Side-chain changes in a minibinder against a TnsA endonuclease domain protein

The target is a bacterial TnsA endonuclease N-terminal domain-containing protein.

Target sequence: MALKKYGNSNIKNQKWIREGRGAGRGSVYKPWLTVRDIPSEGRSHRIFGHKSQRTHHLLSDLELAVFLLLEWHVDTIEIREQFPLCLETTRTLAEDAGIEHPAFQGVTQIMSSDFLVNTSDSLRPKFALQAKYAEALQDPRTIVVPIIQTVV

Starting minibinder sequence: NTTIPSLEQAVDDLIEILEKNKDEEVSLYRKMALLELIAVVARMLEDNGVKGLDFPPKSLSVSSLIEGLKKVSKAFNVFDGFREIIQDVPPN

The predicted pose of the binder on its target:
Amino acid sequence: MALKKYGNSNIKNQKWIREGRGAGRGSVYKPWLTVRDIPSEGRSHRIFGHKSQRTHHLLSDLELAVFLLLEWHVDTIEIREQFPLCLETTRTLAEDAGIEHPAFQGVTQIMSSDFLVNTSDSLRPKFALQAKYAEALQDPRTIVVPIIQTVV
Amino acid sequence: NTTIPSLEQAVDDLIEILEKNKDEEVSLYRKMALLELIAVVARMLEDNGVKGLDFPPKSLSVSSLIEGLKKVSKAFNVFDGFREIIQDVPPN
Repeated sequence: MALKKYGNSNIKNQKWIREGRGAGRGSVYKPWLTVRDIPSEGRSHRIFGHKSQRTHHLLSDLELAVFLLLEWHVDTIEIREQFPLCLETTRTLAEDAGIEHPAFQGVTQIMSSDFLVNTSDSLRPKFALQAKYAEALQDPRTIVVPIIQTVV
Repeated sequence: NTTIPSLEQAVDDLIEILEKNKDEEVSLYRKMALLELIAVVARMLEDNGVKGLDFPPKSLSVSSLIEGLKKVSKAFNVFDGFREIIQDVPPN
């Protein structure tokens, strides 16, 4: 059970939805979180992506590395960073797993994946990607264990 | 369950692709993406205690970029253990 240090009120969630965050494709896609929305403990980056013809918001060096790998691959069609997940789906998954869904001051938080990726590979035409260091899973030392792909 | 990829494996796969196709023309923007990748991976390694990395590459030639990728890949060999929790995307 942990509360996030930052979070949105219900009013702010509705404002962001009205502003089109998480909506659009290509150059008009707006990520759920941008570099200006939360304090970052590491370096954040604004990087122009040629596949989307827009600036991407990457909230860590790890996210930048993953973005660059995705951008380089010819099979990658679209990269949407900080893609908001359906709240009802994540609540159901948390309930089924017996864990508390993220909340801030009593307000259930919309979660986002680091990336939603569309590809021309018919075996994996669409997948979400979460990149994390292994420190959250074991050793309290900081261990660099970036993992780049998921299976759809 | 599925195989969990790592950044090291992804870099090694990229090196293999580049060497197989090293005579192909690579656009400037793709070369710049490789340079940025080398730099950010080197910085991540340095933040985690790896020293003596000599970056960035000296030129934007494909050969120089391949050598830069090999240097960062070699530095991963000192790390142990890779784990990621991979979450499936809910449909749509």

All structures and binding effects described here, however plausible, are computed predictions and not measurements.

The first mutant carries L14V and is expected to be a stronger binder than the starting design. Leu14, in the binder's first helix, rests against target Trp72, and valine keeps that contact while the binder shifts on the target. The contact alone does not explain the gain, although a shorter side chain may let the helix settle more comfortably beside the bulky indole ring. This mutant becomes the working design.

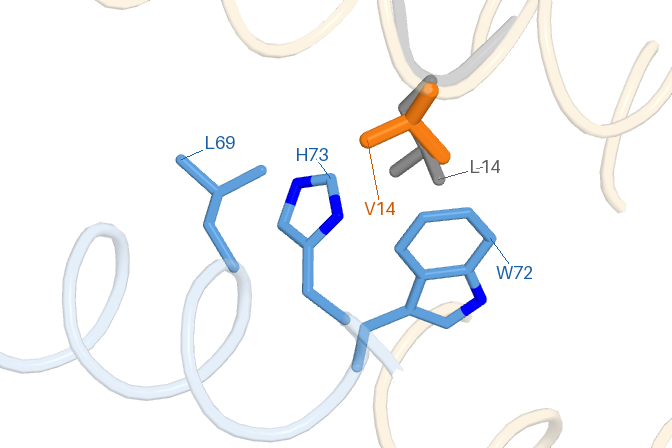
L14V near target Leu69, Trp72 and His73, with the old side chain in gray, the new one in orange and target residues in blue. Only one of the repeated predictions is pictured each time, with dashes for its possible hydrogen bonds; a bond that most other predictions lack is treated as absent in the text.

Making L18F and V89H together is predicted to weaken binding greatly. In the working design, Leu18 of the first helix lies against target Trp72, and Val89, in the C-terminal loop, against target Ala128. The mutant cannot be placed reliably on the target. Phenylalanine may crowd the tryptophan, or histidine may suit a nonpolar contact poorly, but the effects cannot be separated. Neither change is kept.

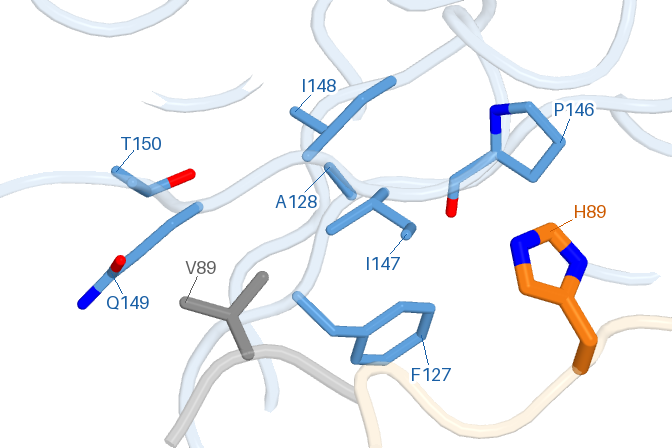
V89H, with the mutant laid onto the earlier design's pose, near target Phe127, Ala128 and Ile148.

V40F, in the second helix, is expected to reduce affinity sharply. Binder Val40 fits against Asp61, Leu64 and Ala65 on a target helix, and with phenylalanine there the binding mode becomes uncertain. The likely reason is that the helices approach too closely to admit an aromatic ring, and valine stays.

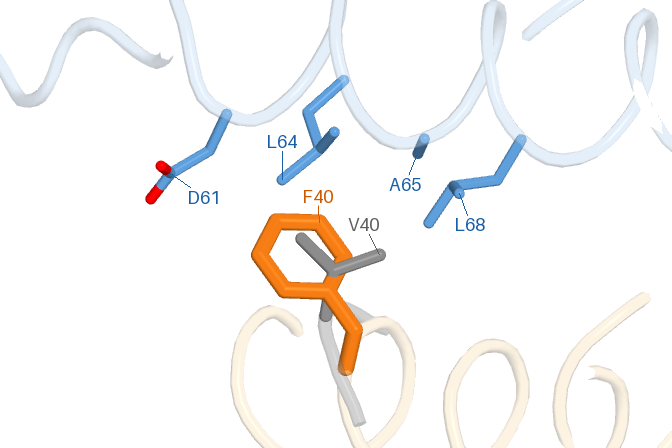
V40F beside target Asp61, Leu64, Ala65 and Leu68.

With R30V, the modelled interaction gets much weaker. Arg30, early in the binder's second helix, lies against target Trp72 and Val74 and forms a hydrogen bond to the Trp72 backbone. A valine side chain has neither the reach nor a donor for that bond, which may be why no dependable complex emerges. The change is dropped.

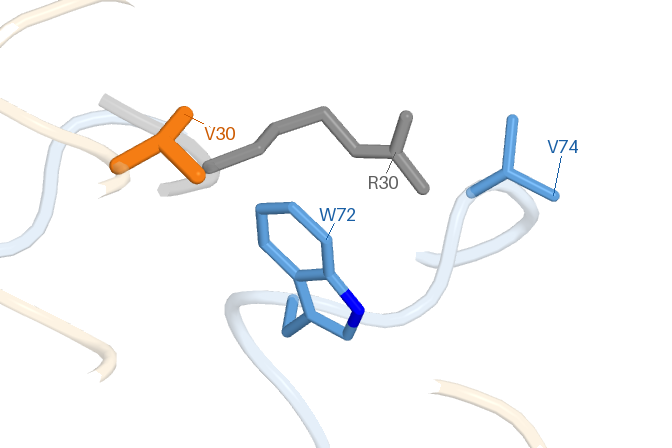
R30V beside target Trp72 and Val74.

R30W, at the same position, is predicted to be strongly deleterious. Tryptophan offers ample surface for packing, yet this mutant also lacks a well-defined pose. Since both a small and a large hydrophobic residue fare badly, the position probably depends on arginine's flexible chain and a polar tip that can reach the target backbone. The working design retains Arg30.

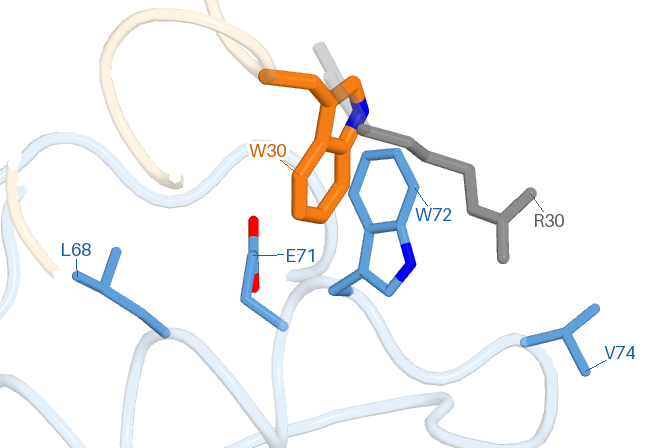
R30W among target Leu68, Glu71, Trp72 and Val74.

The L7A mutant is expected to be a weaker binder. Leu7, near the start of the first helix, touches target Ala65, whereas alanine makes no lasting contact. The binder moves, bringing its Phe79 against target Tyr133 and taking its Val89 off target Ala128. The leucine seems to help seat the first helix, and it is retained.

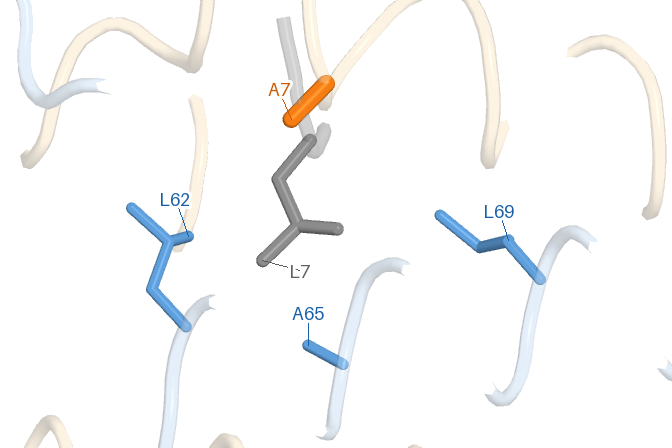
L7A near target Leu62, Ala65 and Leu69.

The pair Y29T and E36V, both in the second helix, is expected to reduce affinity by a wide margin. Binder Tyr29 leans on target His50, and binder Glu36 on target Leu68. The mutant gives no trustworthy pose from which to read new contacts. Both replacements are shorter and branched at the beta carbon, so they could cost reach as well as helix stability, but neither can be blamed individually. Both are discarded.

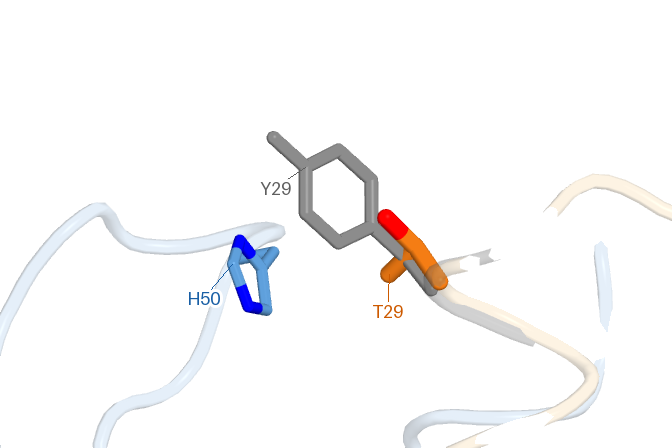
Y29T beside target His50, with the mutant laid onto the earlier design's pose.

A33L is predicted to strengthen binding greatly. Ala33, in the binder's second helix, only grazes target Leu68, while leucine reaches target Glu71 and Trp72. The pose adjusts, and binder Val89 loses its contact with target Ala128. Leucine suits a helix and probably fills space that alanine leaves empty, burying more of a tryptophan that other binder side chains already surround. A33L joins L14V in the working design.

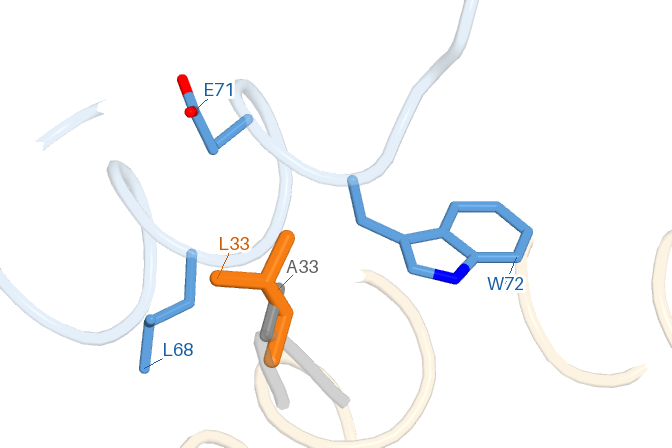
A33L beside target Leu68, Glu71 and Trp72.

Combining I4V with L7F is predicted to be neutral. Binder position 4, in the N-terminal loop, has no persistent contact with either side chain. Phenylalanine at position 7 keeps target Ala65 and adds Val66 and Leu69. As the pose shifts, binder Val89 regains target Ala128, but binder Ala10 comes away from target Leu69. The gains and the loss may offset each other, and the pair is not carried forward.

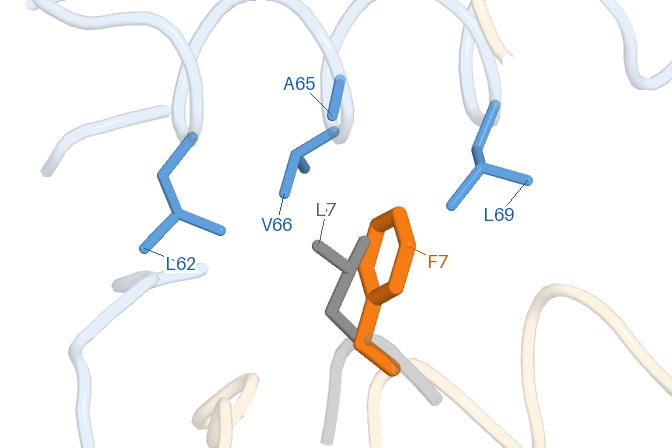
L7F near target Leu62, Ala65, Val66 and Leu69.

L37F leaves the modelled interaction about as strong as before. In the middle of the second helix, either residue covers target Ala65, Leu68 and Leu69, although the binder moves and its Ala10 again loses target Leu69. There appears to be room for a ring here, unlike at binder position 40, but the ring finds no new partner. Leu37 stays.

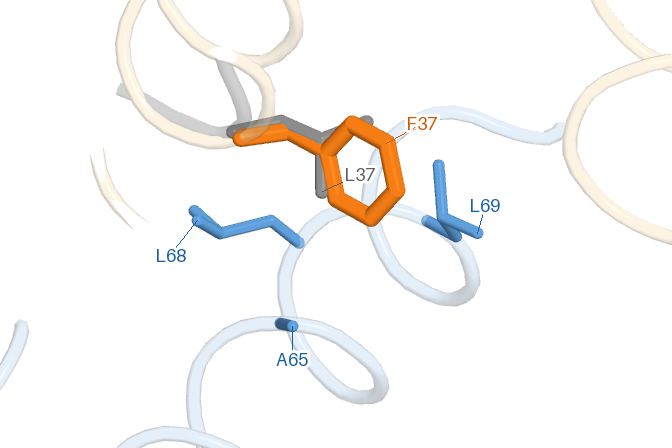
L37F against target Ala65, Leu68 and Leu69.

The mutant with I4K and E46K is expected to bind about as well as the working design. Lysine at loop position 4 only brushes target Leu137 and Gln149, and position 46, in the second helix, makes no stable contact with either charge. The pose shifts, and binder Met44 parts from target Tyr133. Neither lysine forms a salt bridge with the target, which may explain why the added positive charge matters so little. Neither is adopted.

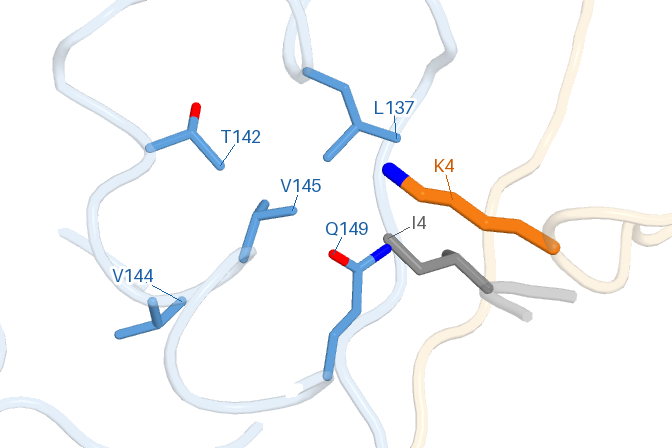
I4K near target Leu137, Val145 and Gln149.

Introducing N48V and E84I is expected to enhance affinity. Position 48, late in the second helix, remains at the fringe of target Tyr133. In the binder's strand, Glu84 has no settled contact, whereas Ile84 sits against target Val66 and Leu129. The binder repositions, gaining backbone hydrogen bonds from its Gly81 to target Ala134 and from its Arg83 to target Lys132. Binder Phe82 also meets target Leu62, while binder Met44 leaves target Tyr133.

Isoleucine favors strand geometry and suits a nonpolar patch better than a carboxylate does, so it plausibly helps the binder's strand pair with the target's. That remains an inference, because neither change is tested alone. Both enter the working design.

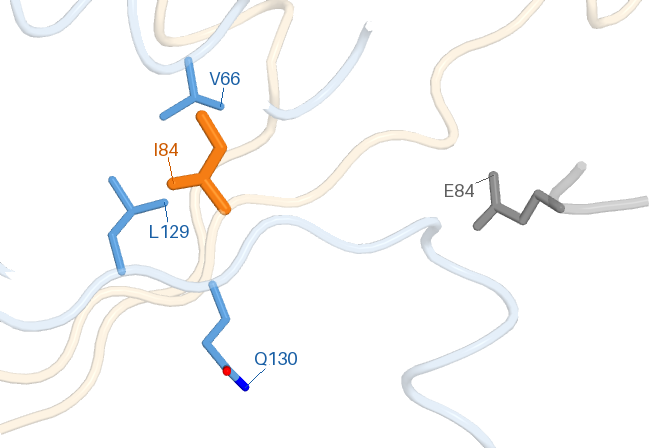
E84I near target Val66, Leu129 and Gln130, with the old binder laid onto the new pose.

Q9E, in the first helix, is predicted to have no appreciable effect on binding. Neither glutamine nor glutamate engages the target consistently, so the new charge presumably has little to act on. A contact appears elsewhere, between binder Val89 and target Ile148, without evident benefit. The working design keeps Gln9.

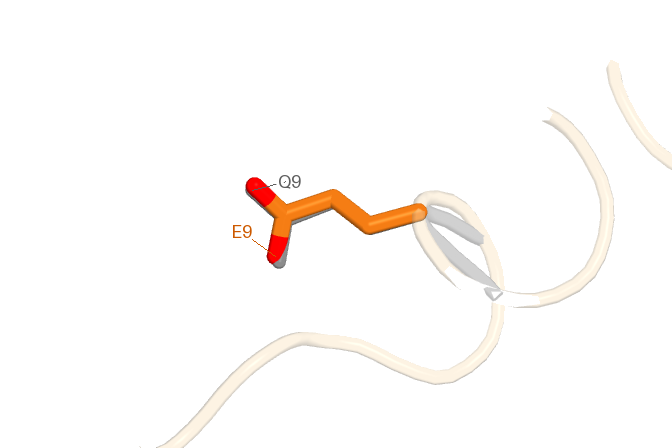
Q9E, with no target residue close enough to be drawn.

For V89E, the expected affinity is essentially unchanged. In the working design, Val89 now makes a backbone hydrogen bond with target Lys126 and lies against both Lys126 and Phe127. Glutamate gives up the phenylalanine contact but preserves the others. This suggests that the main chain matters more than the side chain at this loop position, and the change is not taken up.

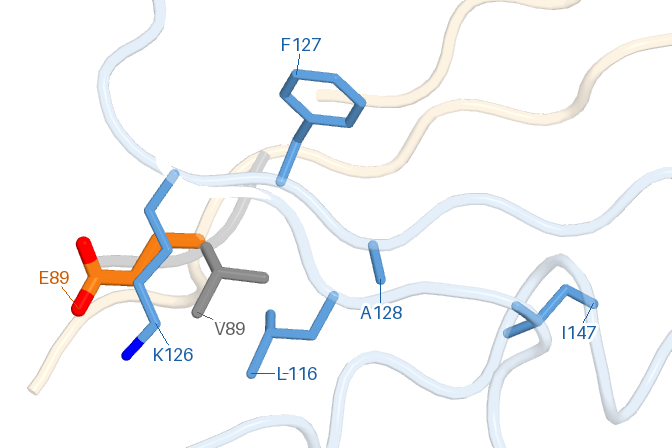
V89E near target Lys126, Phe127 and Ala128.

V14A is predicted to be neutral. Alanine still touches target Trp72, as valine does. Taken with L14V, this suggests that binder position 14 lies close enough to the indole for a small side chain to suffice, and that leucine is larger than the site prefers. Val14 remains.

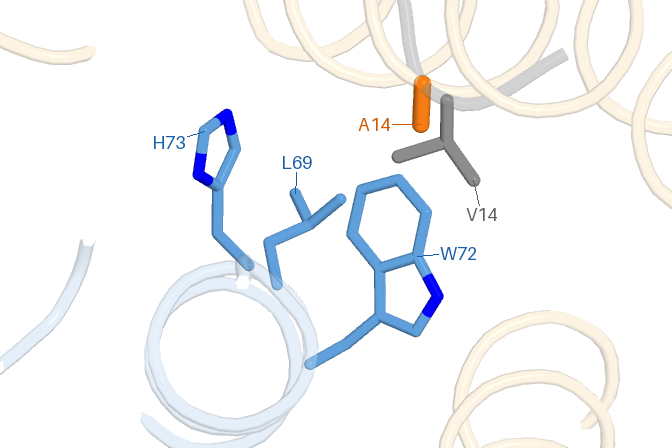
V14A near target Leu69, Trp72 and His73.

With Y29N, the modelled interaction gets neither stronger nor weaker. Binder Tyr29 now rests on target His50 and Glu71, with hydrogen bonds to the His50 backbone and to Glu71. Asparagine keeps only the packing against His50. The contacts do not explain why this costs so little, though hydrogen bonds that compete with water often bring little net gain. Tyr29 is retained.

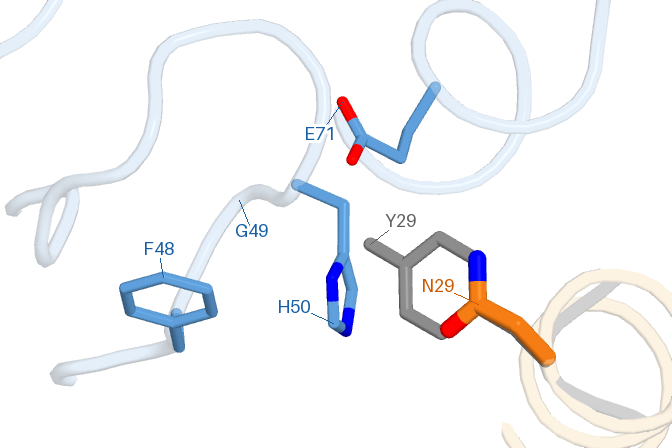
Y29N near target Phe48, Gly49, His50 and Glu71.

The A10G mutant is expected to be a comparable binder to the working design. Alanine and glycine at this first-helix position both make only glancing contact with target Leu69, and binder Leu7 picks up a contact with target Ala65. The methyl group apparently contributes little to the interface, and the change is left out.

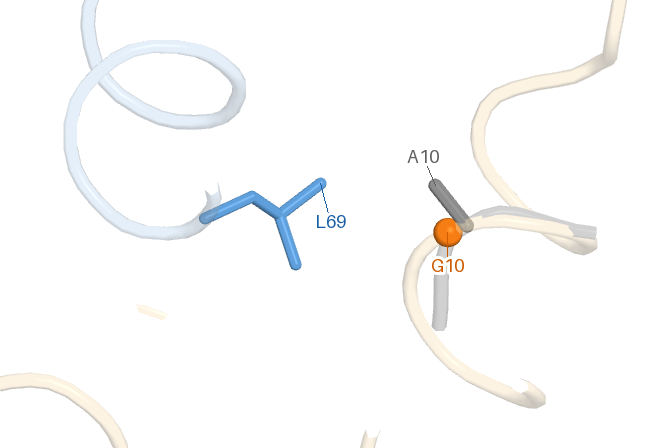
A10G beside target Leu69.

The best design overall carries L14V, A33L, N48V and E84I. Its interface is modelled with confidence, and it is expected to be a much stronger binder than the starting design.

Final sequence: NTTIPSLEQAVDDVIEILEKNKDEEVSLYRKMLLLELIAVVARMLEDVGVKGLDFPPKSLSVSSLIEGLKKVSKAFNVFDGFRIIIQDVPPN

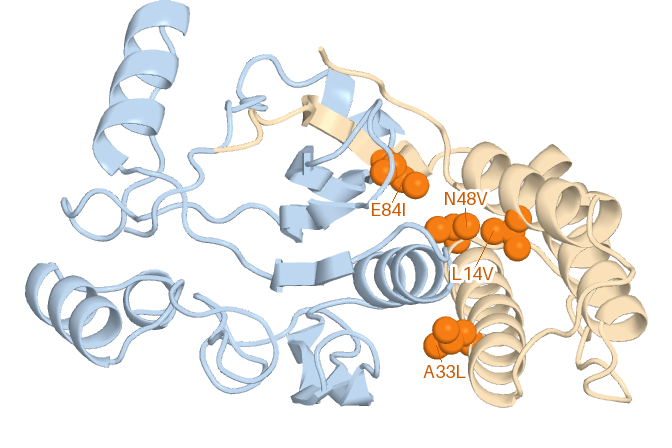
The whole final complex, with the target in pale blue, the binder in pale orange and the side chains changed by L14V, A33L, N48V and E84I as orange spheres.

The predictions favor a binder that encloses target Trp72 with well-fitted side chains. Binder Ile17, Leu18, Leu33 and Leu34 supply the nonpolar surroundings, with leucine strongly preferred to alanine at position 33 and a small residue, valine or alanine, preferred at 14. Position 30 favors arginine, which both covers the tryptophan and bonds to its backbone. Along the same target helix, the binder is well served by leucine or phenylalanine at 7 and 37 and by a compact valine at 40. Nearby, binder Met44 meets target Asp61 and Leu62, and salt bridges link binder Arg43 to target Asp61 and binder Asp47 to target Arg43, although no mutant tests these positions.

The modelled interface also rests on strand pairing, in which the backbones of binder Gly81, Arg83, Ile85, Gln87 and Val89 bond to the target segment from Ala134 back to Lys126. Nonpolar side chains at binder positions 82, 84 and 86 pack alongside, with Ile84, favored in combination with Val48, facing target Val66 and Leu129. Binder positions 4, 9, 10 and 46 tolerate the changes tried, as do 29 for asparagine and 89 for glutamate. The predictions argue against a ring at binder position 40, a hydrophobic replacement for Arg30, alanine at 7, and the combinations of L18F with V89H and Y29T with E36V.